# Side-chain changes in a minibinder for a YCII-related domain-containing protein

The target is a bacterial YCII-related domain-containing protein.

Target sequence: MAKEIILYNLRADVKEEDYVKWCASYKGPLLLSLPGAKSFTLVKMMGGITGNGQKGTSPGPTGSPYQFIGIMDTTGLEEWGKAHETKAFKEEFFPQWFSKWVADFYVLGGVEVYYGEKK

Starting binder sequence: GFYVFTQEEFTNFVDLQFRYMGGDTSDEVKSRLKRLMKENAHPADDEAAVAAARSGPNRKFRVPAESVLQPQ

Predicted starting complex, target first:
């Protein structure tokens, strides 16, 4: 199973709570309707810690370079890649997300090499 | 250097990068990716291209060249 992971900050002129509401009512349902989508998780970063004896263990902007992580579990990177050229993604979702909500972001693709649950 | 994409070009770029990451290293995918990257490449000091990535509904995407896979 493959994942798309997006690390990002919101624009300074939007409210975080408005973004979360928009994600629950529009972004999530739309993305989950696309071919290759299996599940979507939005994570609000509460802080970060640098390991291995490095400085910079403060939470917030100094402790985490990004405010949010979006995680899409997908059927595969090829199928999910093609979802980005669909009309719903290219013409409806992405212009709103990029123009209204997001400042800077980083898009990562990867494959799940282990999955485990406690039990 | 860096690339500057329109929104449509960026969605095409993500598609091709993900196909490439997912194992589609065919000549078709490589050629499309190379062409898209070559057509939109800028030297690091191109201030006019950086300005094109400004805020707004029609802003363009600036992508550092070192942050993406380069097709062989």
């Amino acid at each position: 199973m493959a994942k798309e992971i997006i690390l990002y900050n919101l624009r300074a002129d939007v409210k975080e709570e408005d973004y979360v509401k928009w994600c629950a009512s529009y972004k999530g349902p739309l993305l989950l309707s696309l071919p290759g989508a299996k599940s979507f998780t939005l994570v609000k970063m509460m802080g970060g810690i640098t390991g291995n004896g490095q400085k910079g263990t403060s939470p917030g902007p100094t402790g985490s370079p990004y405010q949010f992580i979006g995680i899409m579990d997908t059927t595969g990177l090829e199928e999910w890649g093609k979802a980005h050229e669909t009309k719903a993604f290219k013409e409806e979702f992405f212009p709103q997300w990029f123009s209204k909500w997001v400042a800077d972001f980083y898009v990562l693709g990867g494959v799940e090499v282990y999955y485990g649950e406690k039990k | 250097g860096f690339y500057v994409f329109t929104q449509e070009e960026f969605t095409n770029f993500v598609d091709l990068q993900f196909r490439y990451m997912g194992g589609d290293t065919s000549d078709e995918v490589k050629s499309r990716l190379k062409r898209l990257m070559k057509e939109n490449a800028h030297p690091a000091d191109d201030e006019a291209a950086v300005a094109a990535a400004r805020s707004g509904p029609n802003r363009k995407f600036r992508v550092p060249a070192e942050s993406v896979l380069q097709p062989q």

All structures and binding outcomes described here are computed predictions, not experimental measurements.

## The first helix and the outlying loops

Arg19Glu + Met21Val is predicted to weaken binding relative to the starting design, which serves as the parent until a mutant improves on it. In the parent's first helix, Arg19 lies against target Lys82 and Met21 against target Gly109. The mutant cannot be placed reliably on the target, so its contacts are unknown. Either the reversed charge or the shorter, branched valine could be responsible.

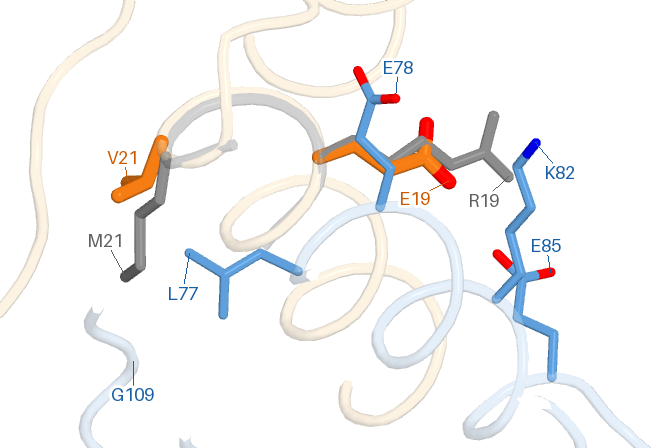
Arg19Glu + Met21Val is overlaid on the parent's pose near target Glu78, Lys82 and Gly109, with old side chains in gray, new ones in orange and target residues in blue. These views use one predicted model apiece and draw its polar contacts as dashes; the description keeps to bonds found in a majority of the models.

For the Glu8Asp + Met21Phe mutant, we expect binding to be far weaker than the parent's. Glu8, early in the first helix, forms a salt bridge with target Lys90. Aspartate keeps the charge with less reach, while phenylalanine replaces a flexible chain beside target Gly109 with a rigid ring. No dependable pose emerges, and this mutant alone cannot separate the two effects.

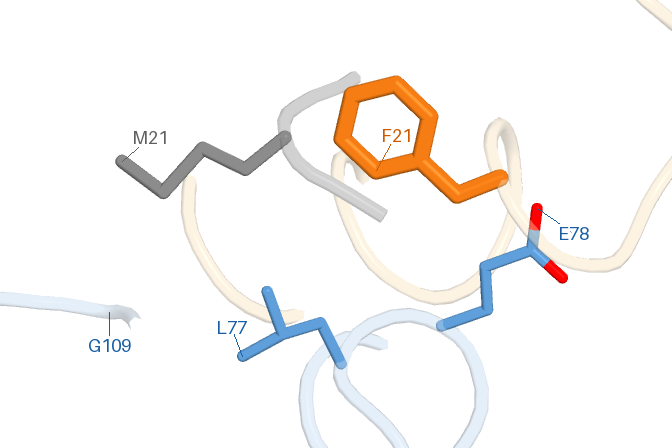
Met21Phe is overlaid on the parent's pose beside target Leu77, Glu78 and Gly109.

Following Arg59Trp + Ser67Val, the modelled complex is about as stable as before, and the parent is retained. Both positions lie in binder loops. Arg59 rests on target Phe98 and hydrogen-bonds to the backbone of Phe98 and Val102, but it also sits near the positive charge of target Arg11. Tryptophan only grazes Phe98, so lost bonds and relieved repulsion may offset each other. Residue 67 hardly reaches target Tyr106 in either form.

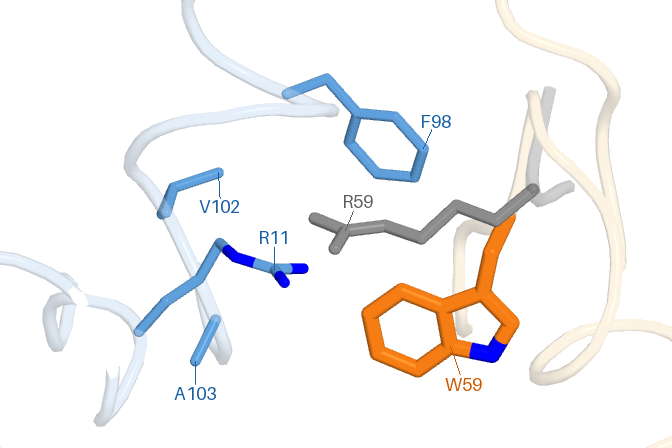
Arg59Trp is shown with target Arg11, Phe98 and Val102.

Following Gly22Trp, the binder is predicted to hold the target much less tightly. Gly22, at the end of the first helix, makes only glancing contact with target Leu77 and Glu78, and the mutant has no well-defined bound position. A lightly contacting glycine need not mark free space: there may be little room for a large ring, or the backbone may need glycine's flexibility.

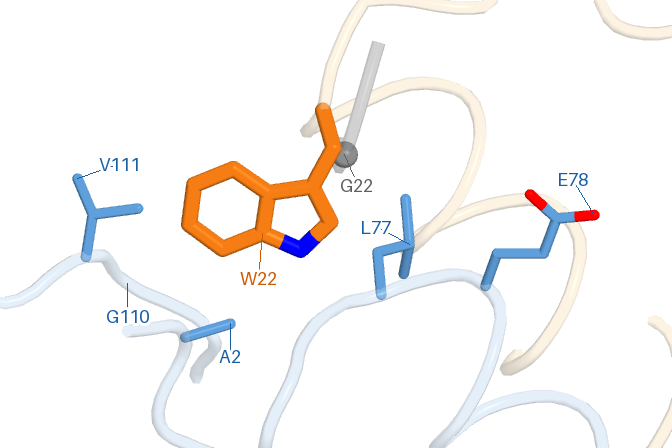
Gly22Trp is shown with target Leu77, Glu78 and Val111.

If Ser67Glu is introduced, predicted binding is essentially untouched, and the change is not kept. Glutamate, like serine and valine, merely brushes target Tyr106, which suggests that this loop position contributes little. Binder Met21 also loses its contact with target Gly109, at no evident cost.

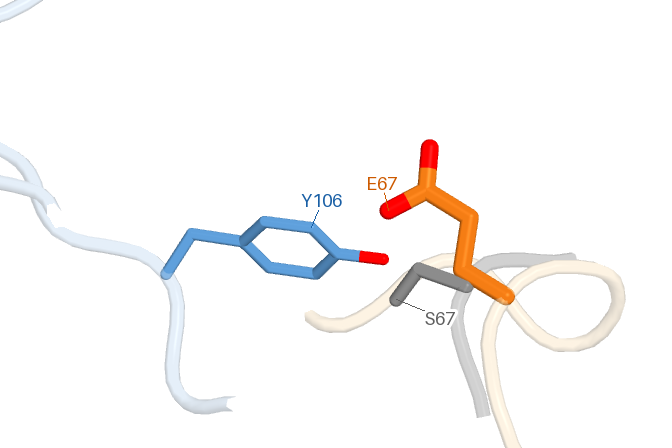
Ser67Glu is shown beside target Tyr106.

## The nonpolar face of the first helix

Gln7Ile + Val14Glu greatly weakens predicted binding. In the parent, Gln7 lies against target Phe94 and Phe98, and Val14 against target His84. The mutant gives no trustworthy pose. Burying a carboxylate in place of valine is plausibly costly because the charge must shed its water, although the isoleucine may also contribute.

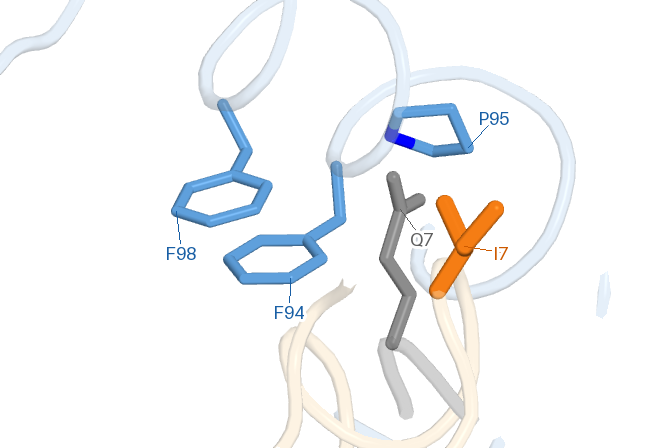
Gln7Ile is overlaid on the parent's pose near target Phe94, Pro95 and Phe98.

For the Phe10Ile mutant, we expect much weaker binding than the parent's. Binder Phe10 nestles against target Phe94 and Phe105, whereas with isoleucine no convincing complex forms. Since both side chains are hydrophobic, this single change suggests that the site needs the reach and flat surface of an aromatic ring.

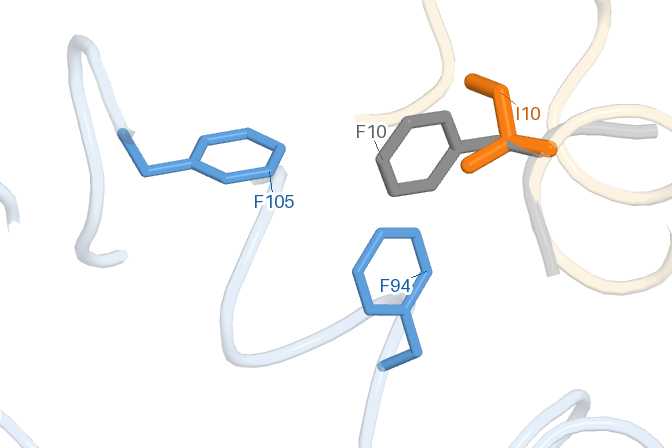
Phe10Ile is overlaid on the parent's pose beside target Phe94 and Phe105.

Following Gly22Leu + Pro57Ser, the computed complex is far less stable. The parent's Gly22 skims target Leu77 and Glu78, and its loop residue Pro57 skims target Ser99; the mutant's placement is uncertain. The resemblance to Gly22Trp points toward bulk at position 22, though this pair does not isolate it.

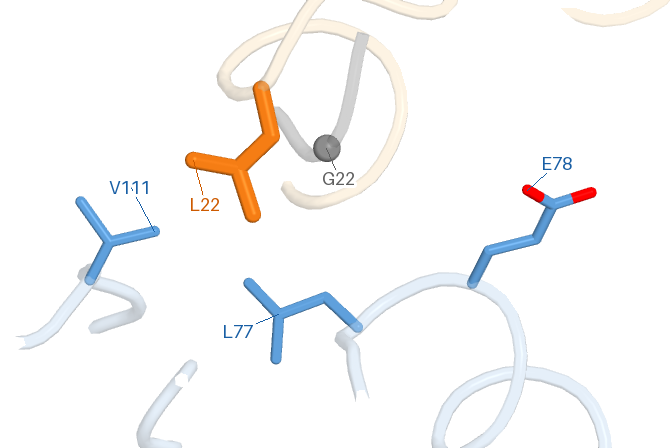
Gly22Leu is shown with target Leu77, Glu78 and Val111.

Following Glu8Arg + Phe18Val, the binder is expected to bind less tightly. Binder Phe18 occupies a pocket between a target helix (Leu77, Trp80, Gly81 and His84) and target strands (Glu4, Val107, Leu108 and Gly109). Valine is probably too small to fill it, while arginine at position 8 would face target Lys90 with a like charge. Either could explain the loss, and there is no reliable mutant pose to consult.

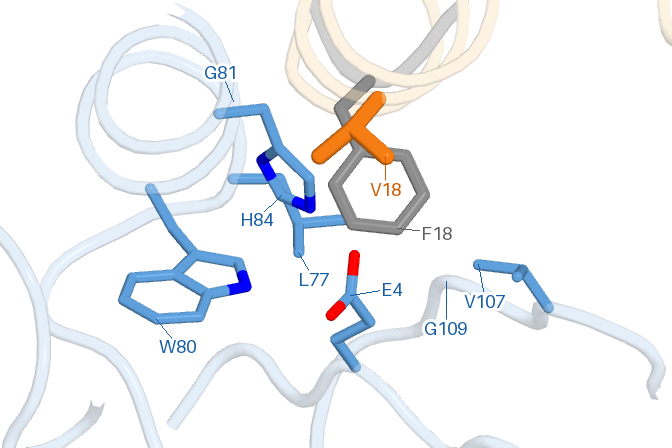
Phe18Val is shown among target Glu4, Leu77, Trp80, His84 and Val107.

## The polar edges of the interface

If Glu8Asp + Asp15Ser is introduced, predicted binding improves, and this mutant becomes the parent. Asp15, midway along the first helix, sits close to the like charge of target Glu85. Serine instead hydrogen-bonds to Glu85, and its backbone partner on the target is Gly81 rather than Lys82. Asp8 preserves the salt bridge to target Lys90, which gains hydrogen bonds from the Asp8 backbone and binder Thr11, although binder Phe18 loses contact with target His84 and Leu108.

Replacing repulsion with a hydrogen bond is a plausible source of the gain, but neither change is tested alone. The tolerance of Asp8 here does suggest that Met21Phe is the more damaging member of the earlier pair.

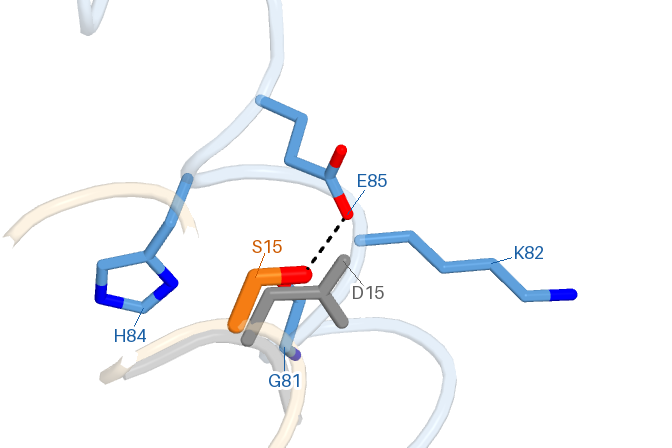
Asp15Ser is shown with target Gly81, Lys82 and Glu85.

Pro57Ser leaves predicted binding about the same and is not carried forward. Proline has only a marginal contact with target Ser99, and serine has no persistent contact at all. This strengthens the inference that leucine causes the loss in Gly22Leu + Pro57Ser.

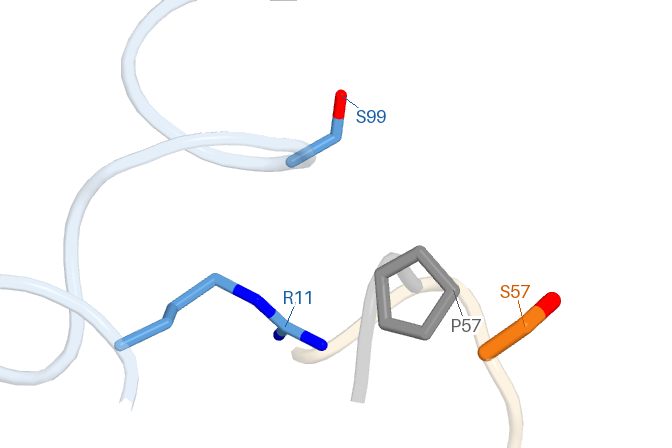
Pro57Ser is shown near target Arg11 and Ser99.

For the Asn12Arg + Pro57Tyr mutant, we expect weaker binding than the parent's. Asn12, in the first helix, hydrogen-bonds to target Lys90, whereas arginine lies against target Glu85. Lys90 also loses its salt bridge and hydrogen bonds with binder Asp8 and Thr11. Tyr57 remains as peripheral as proline, so the likelier explanation is that a long, positive side chain at position 12 disturbs the network around the lysine.

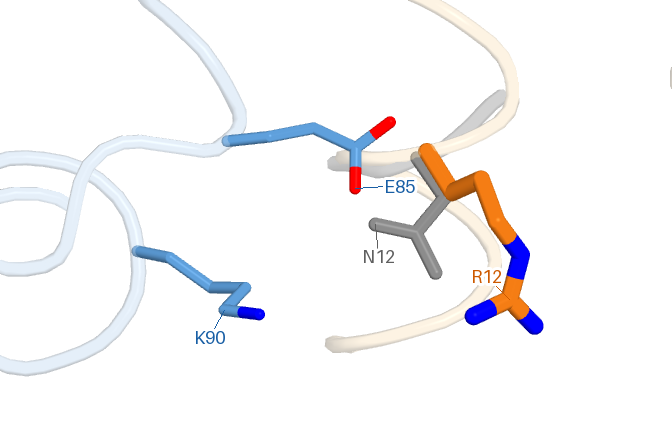
Asn12Arg is shown with target Glu85 and Lys90.

Following Arg19Gln, the modelled complex is more stable, and the change passes into the parent. Arg19 forms a salt bridge with target Glu85 but also presses close to positively charged target Lys82. Glutamine gives up the bridge while still lying against target Glu78 and Lys82. Elsewhere, binder Phe18 regains target His84 and Leu108, and binder Asp8 and Thr11 lose their hydrogen bonds to Lys90. A neutral polar residue probably suits this patch of mixed charges, where either arginine or the earlier glutamate would have a like-charged neighbor.

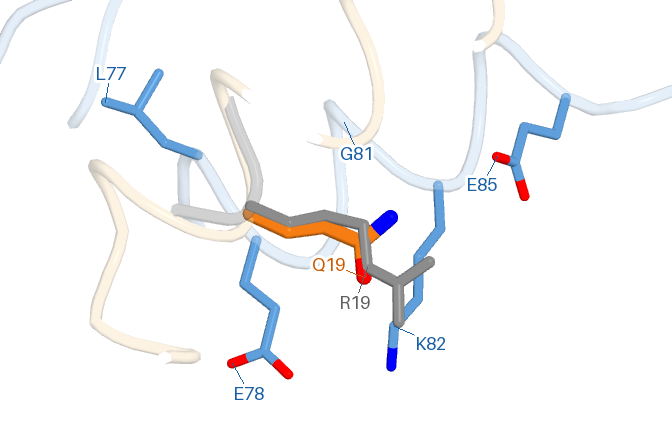
Arg19Gln is shown with target Glu78, Lys82 and Glu85.

## The pocket and its surroundings

Following Phe18Tyr, the binder is predicted to bind less tightly. Tyrosine stays in the pocket and adds a hydrogen bond to target Glu4, but it lacks phenylalanine's packing against target Val107 and Leu108. Binder Asp8 and Thr11 recover their hydrogen bonds to target Lys90, yet the balance is still unfavorable. A close nonpolar fit appears to be worth more here than added polar bonds.

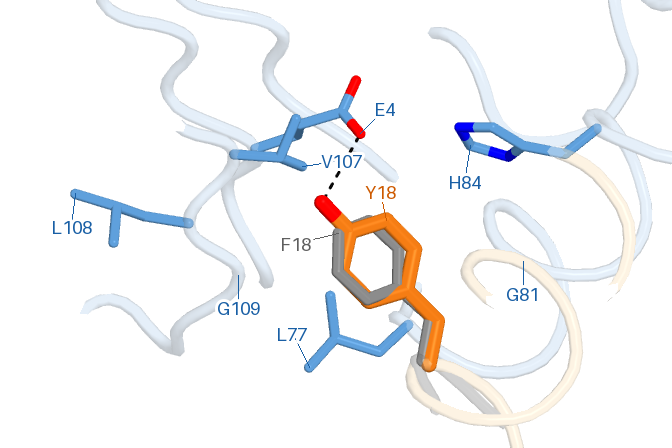
Phe18Tyr is shown among target Glu4, His84, Val107 and Leu108.

If Phe18Gln + Gln19Met is introduced, binding is expected to be severely compromised. The pair removes both the ring that fills the pocket and the amide beside target Glu78 and Lys82, and no credible bound arrangement is found. Given the result with tyrosine, the smaller, polar residue at position 18 is the main suspect, although methionine is not tested separately.

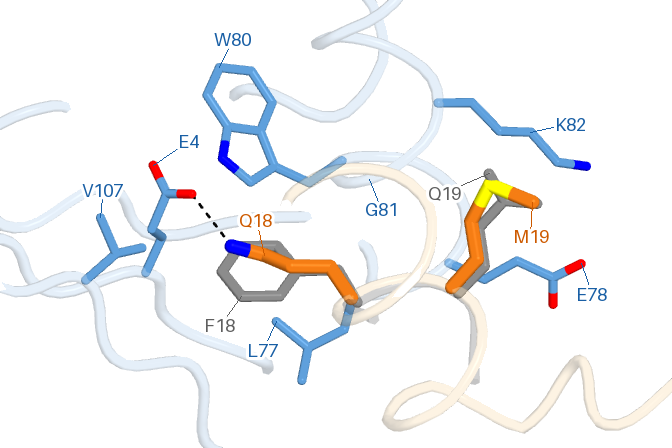
Phe18Gln + Gln19Met is shown with target Leu77, Glu78, Trp80, Lys82 and Val107.

Val14Ser + Arg59Met sharply weakens predicted binding. Serine scarcely reaches target His84, against which valine fits, and nearby binder Phe18 loses target Leu108. Methionine keeps the loop's contact with target Phe98 but not arginine's hydrogen bonds to the target backbone. Because the mutant containing Arg59Trp loses those bonds with little effect, the loss of nonpolar surface at position 14 is the more likely cause.

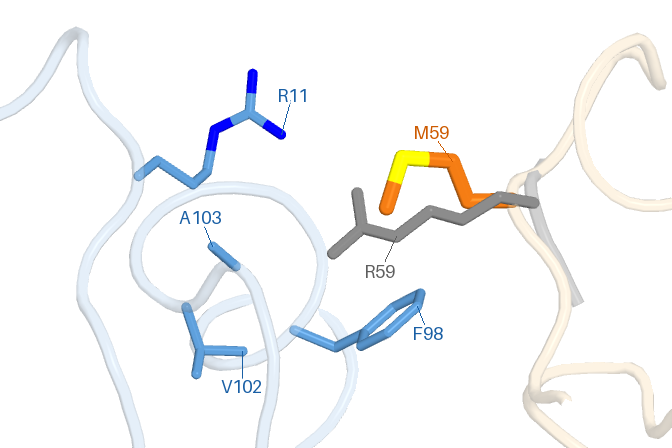
Arg59Met is shown with target Arg11, Phe98 and Val102.

For the Asn12Lys + Gly22Tyr mutant, we expect far weaker binding than the parent's. Lysine forfeits asparagine's hydrogen bond to target Lys90 and only brushes target Glu85. Tyrosine does settle against target Leu77 and Glu78, but binder Asp24 loses its contact with Glu78. Positive charge at position 12 and bulk at position 22 both echo earlier losses, and both may matter here.

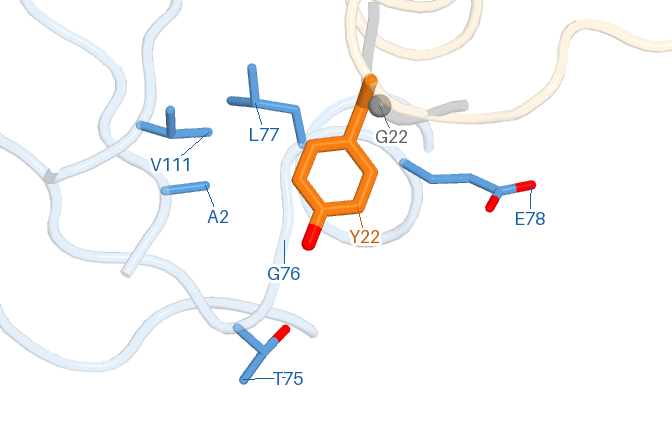
Gly22Tyr is shown with target Leu77, Glu78 and Val111.

## The aromatic patch and the target's glutamates

Following Asp24Tyr + Phe61Ile, the computed complex is more stable, and this mutant becomes the parent. In the loop after the first helix, tyrosine keeps aspartate's contact with target Glu78 without the like charge. In the binder's second strand, isoleucine retains phenylalanine's contacts with target Phe98 and Phe105 but gives up Phe94. Hydrogen bonds also appear from binder Gln7 to target Ser99, and from the Asp8 backbone and Thr11 to target Lys90. Relief of repulsion and better seating of the helix are both plausible, and the credit belongs to the pair.

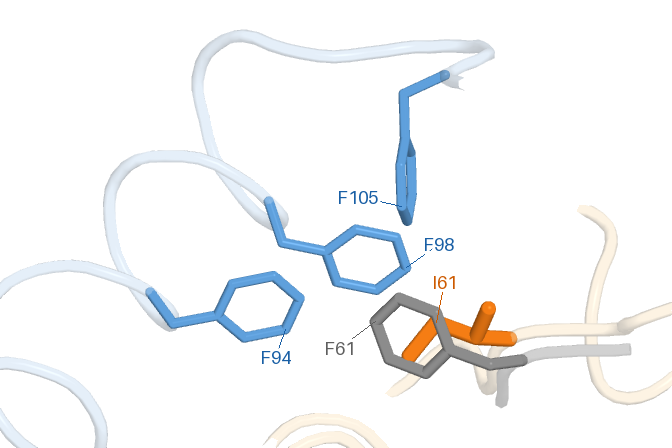
Phe61Ile is shown with target Phe94, Phe98 and Phe105.

Following Phe10Val + Ser15Thr, the binder is predicted to bind much less tightly. Valine reaches target Phe94 but, unlike phenylalanine, misses Phe105. Threonine keeps serine's hydrogen bond to the backbone of target Gly81 but loses the one to Glu85, and the polar bonds from binder Asp8 and Thr11 to target Lys90 disappear. The earlier Phe10Ile result suggests that losing the ring is sufficient, though threonine may add to the cost.

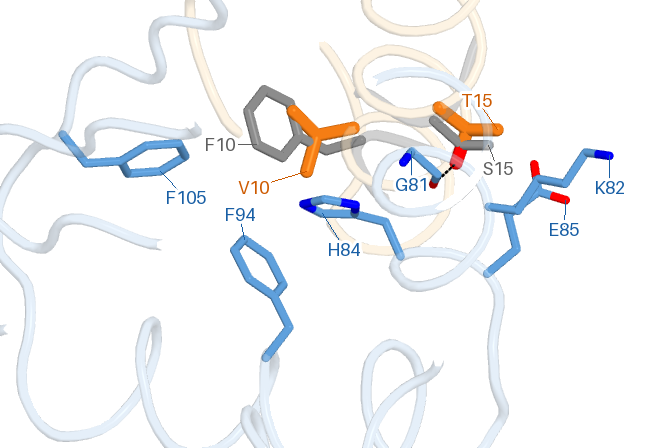
Phe10Val + Ser15Thr is shown with target Gly81, Glu85, Phe94 and Phe105.

## The interface as a whole

The best design carries Glu8Asp + Asp15Ser + Arg19Gln + Asp24Tyr + Phe61Ile. It is predicted to bind far better than the starting design, and its interface is modelled with confidence.

Final binder sequence: GFYVFTQDEFTNFVSLQFQYMGGYTSDEVKSRLKRLMKENAHPADDEAAVAAARSGPNRKIRVPAESVLQPQ

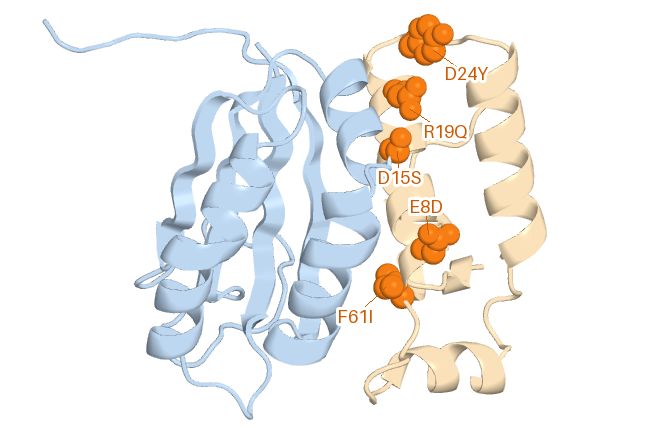
The final complex is shown with the target in pale blue, the binder in pale orange and the side chains that differ from the start as orange spheres.

The predictions favor a binder whose first helix carries the interface, with phenylalanine at position 10 against target Phe94 and Phe105, and phenylalanine at position 18 in the pocket beside target Trp80 and Val107. Paired changes suggest that position 14, between them, needs a nonpolar residue such as valine. On the binder's strand, isoleucine at position 61 appears sufficient for the aromatic patch.

Around this core, the predictions favor an acidic residue at position 8, with Thr11 and Asn12, to engage target Lys90. They favor uncharged side chains facing target Glu78, Lys82 and Glu85: serine at 15, glutamine at 19 and tyrosine at 24, of which only glutamine is tested alone. Binder loop positions 57 and 67 appear permissive. The predictions disfavor replacing either core phenylalanine or adding bulk at Gly22 and, less certainly, introducing positive charge at 8 or 12, a polar residue at 14 or an aromatic ring at 21.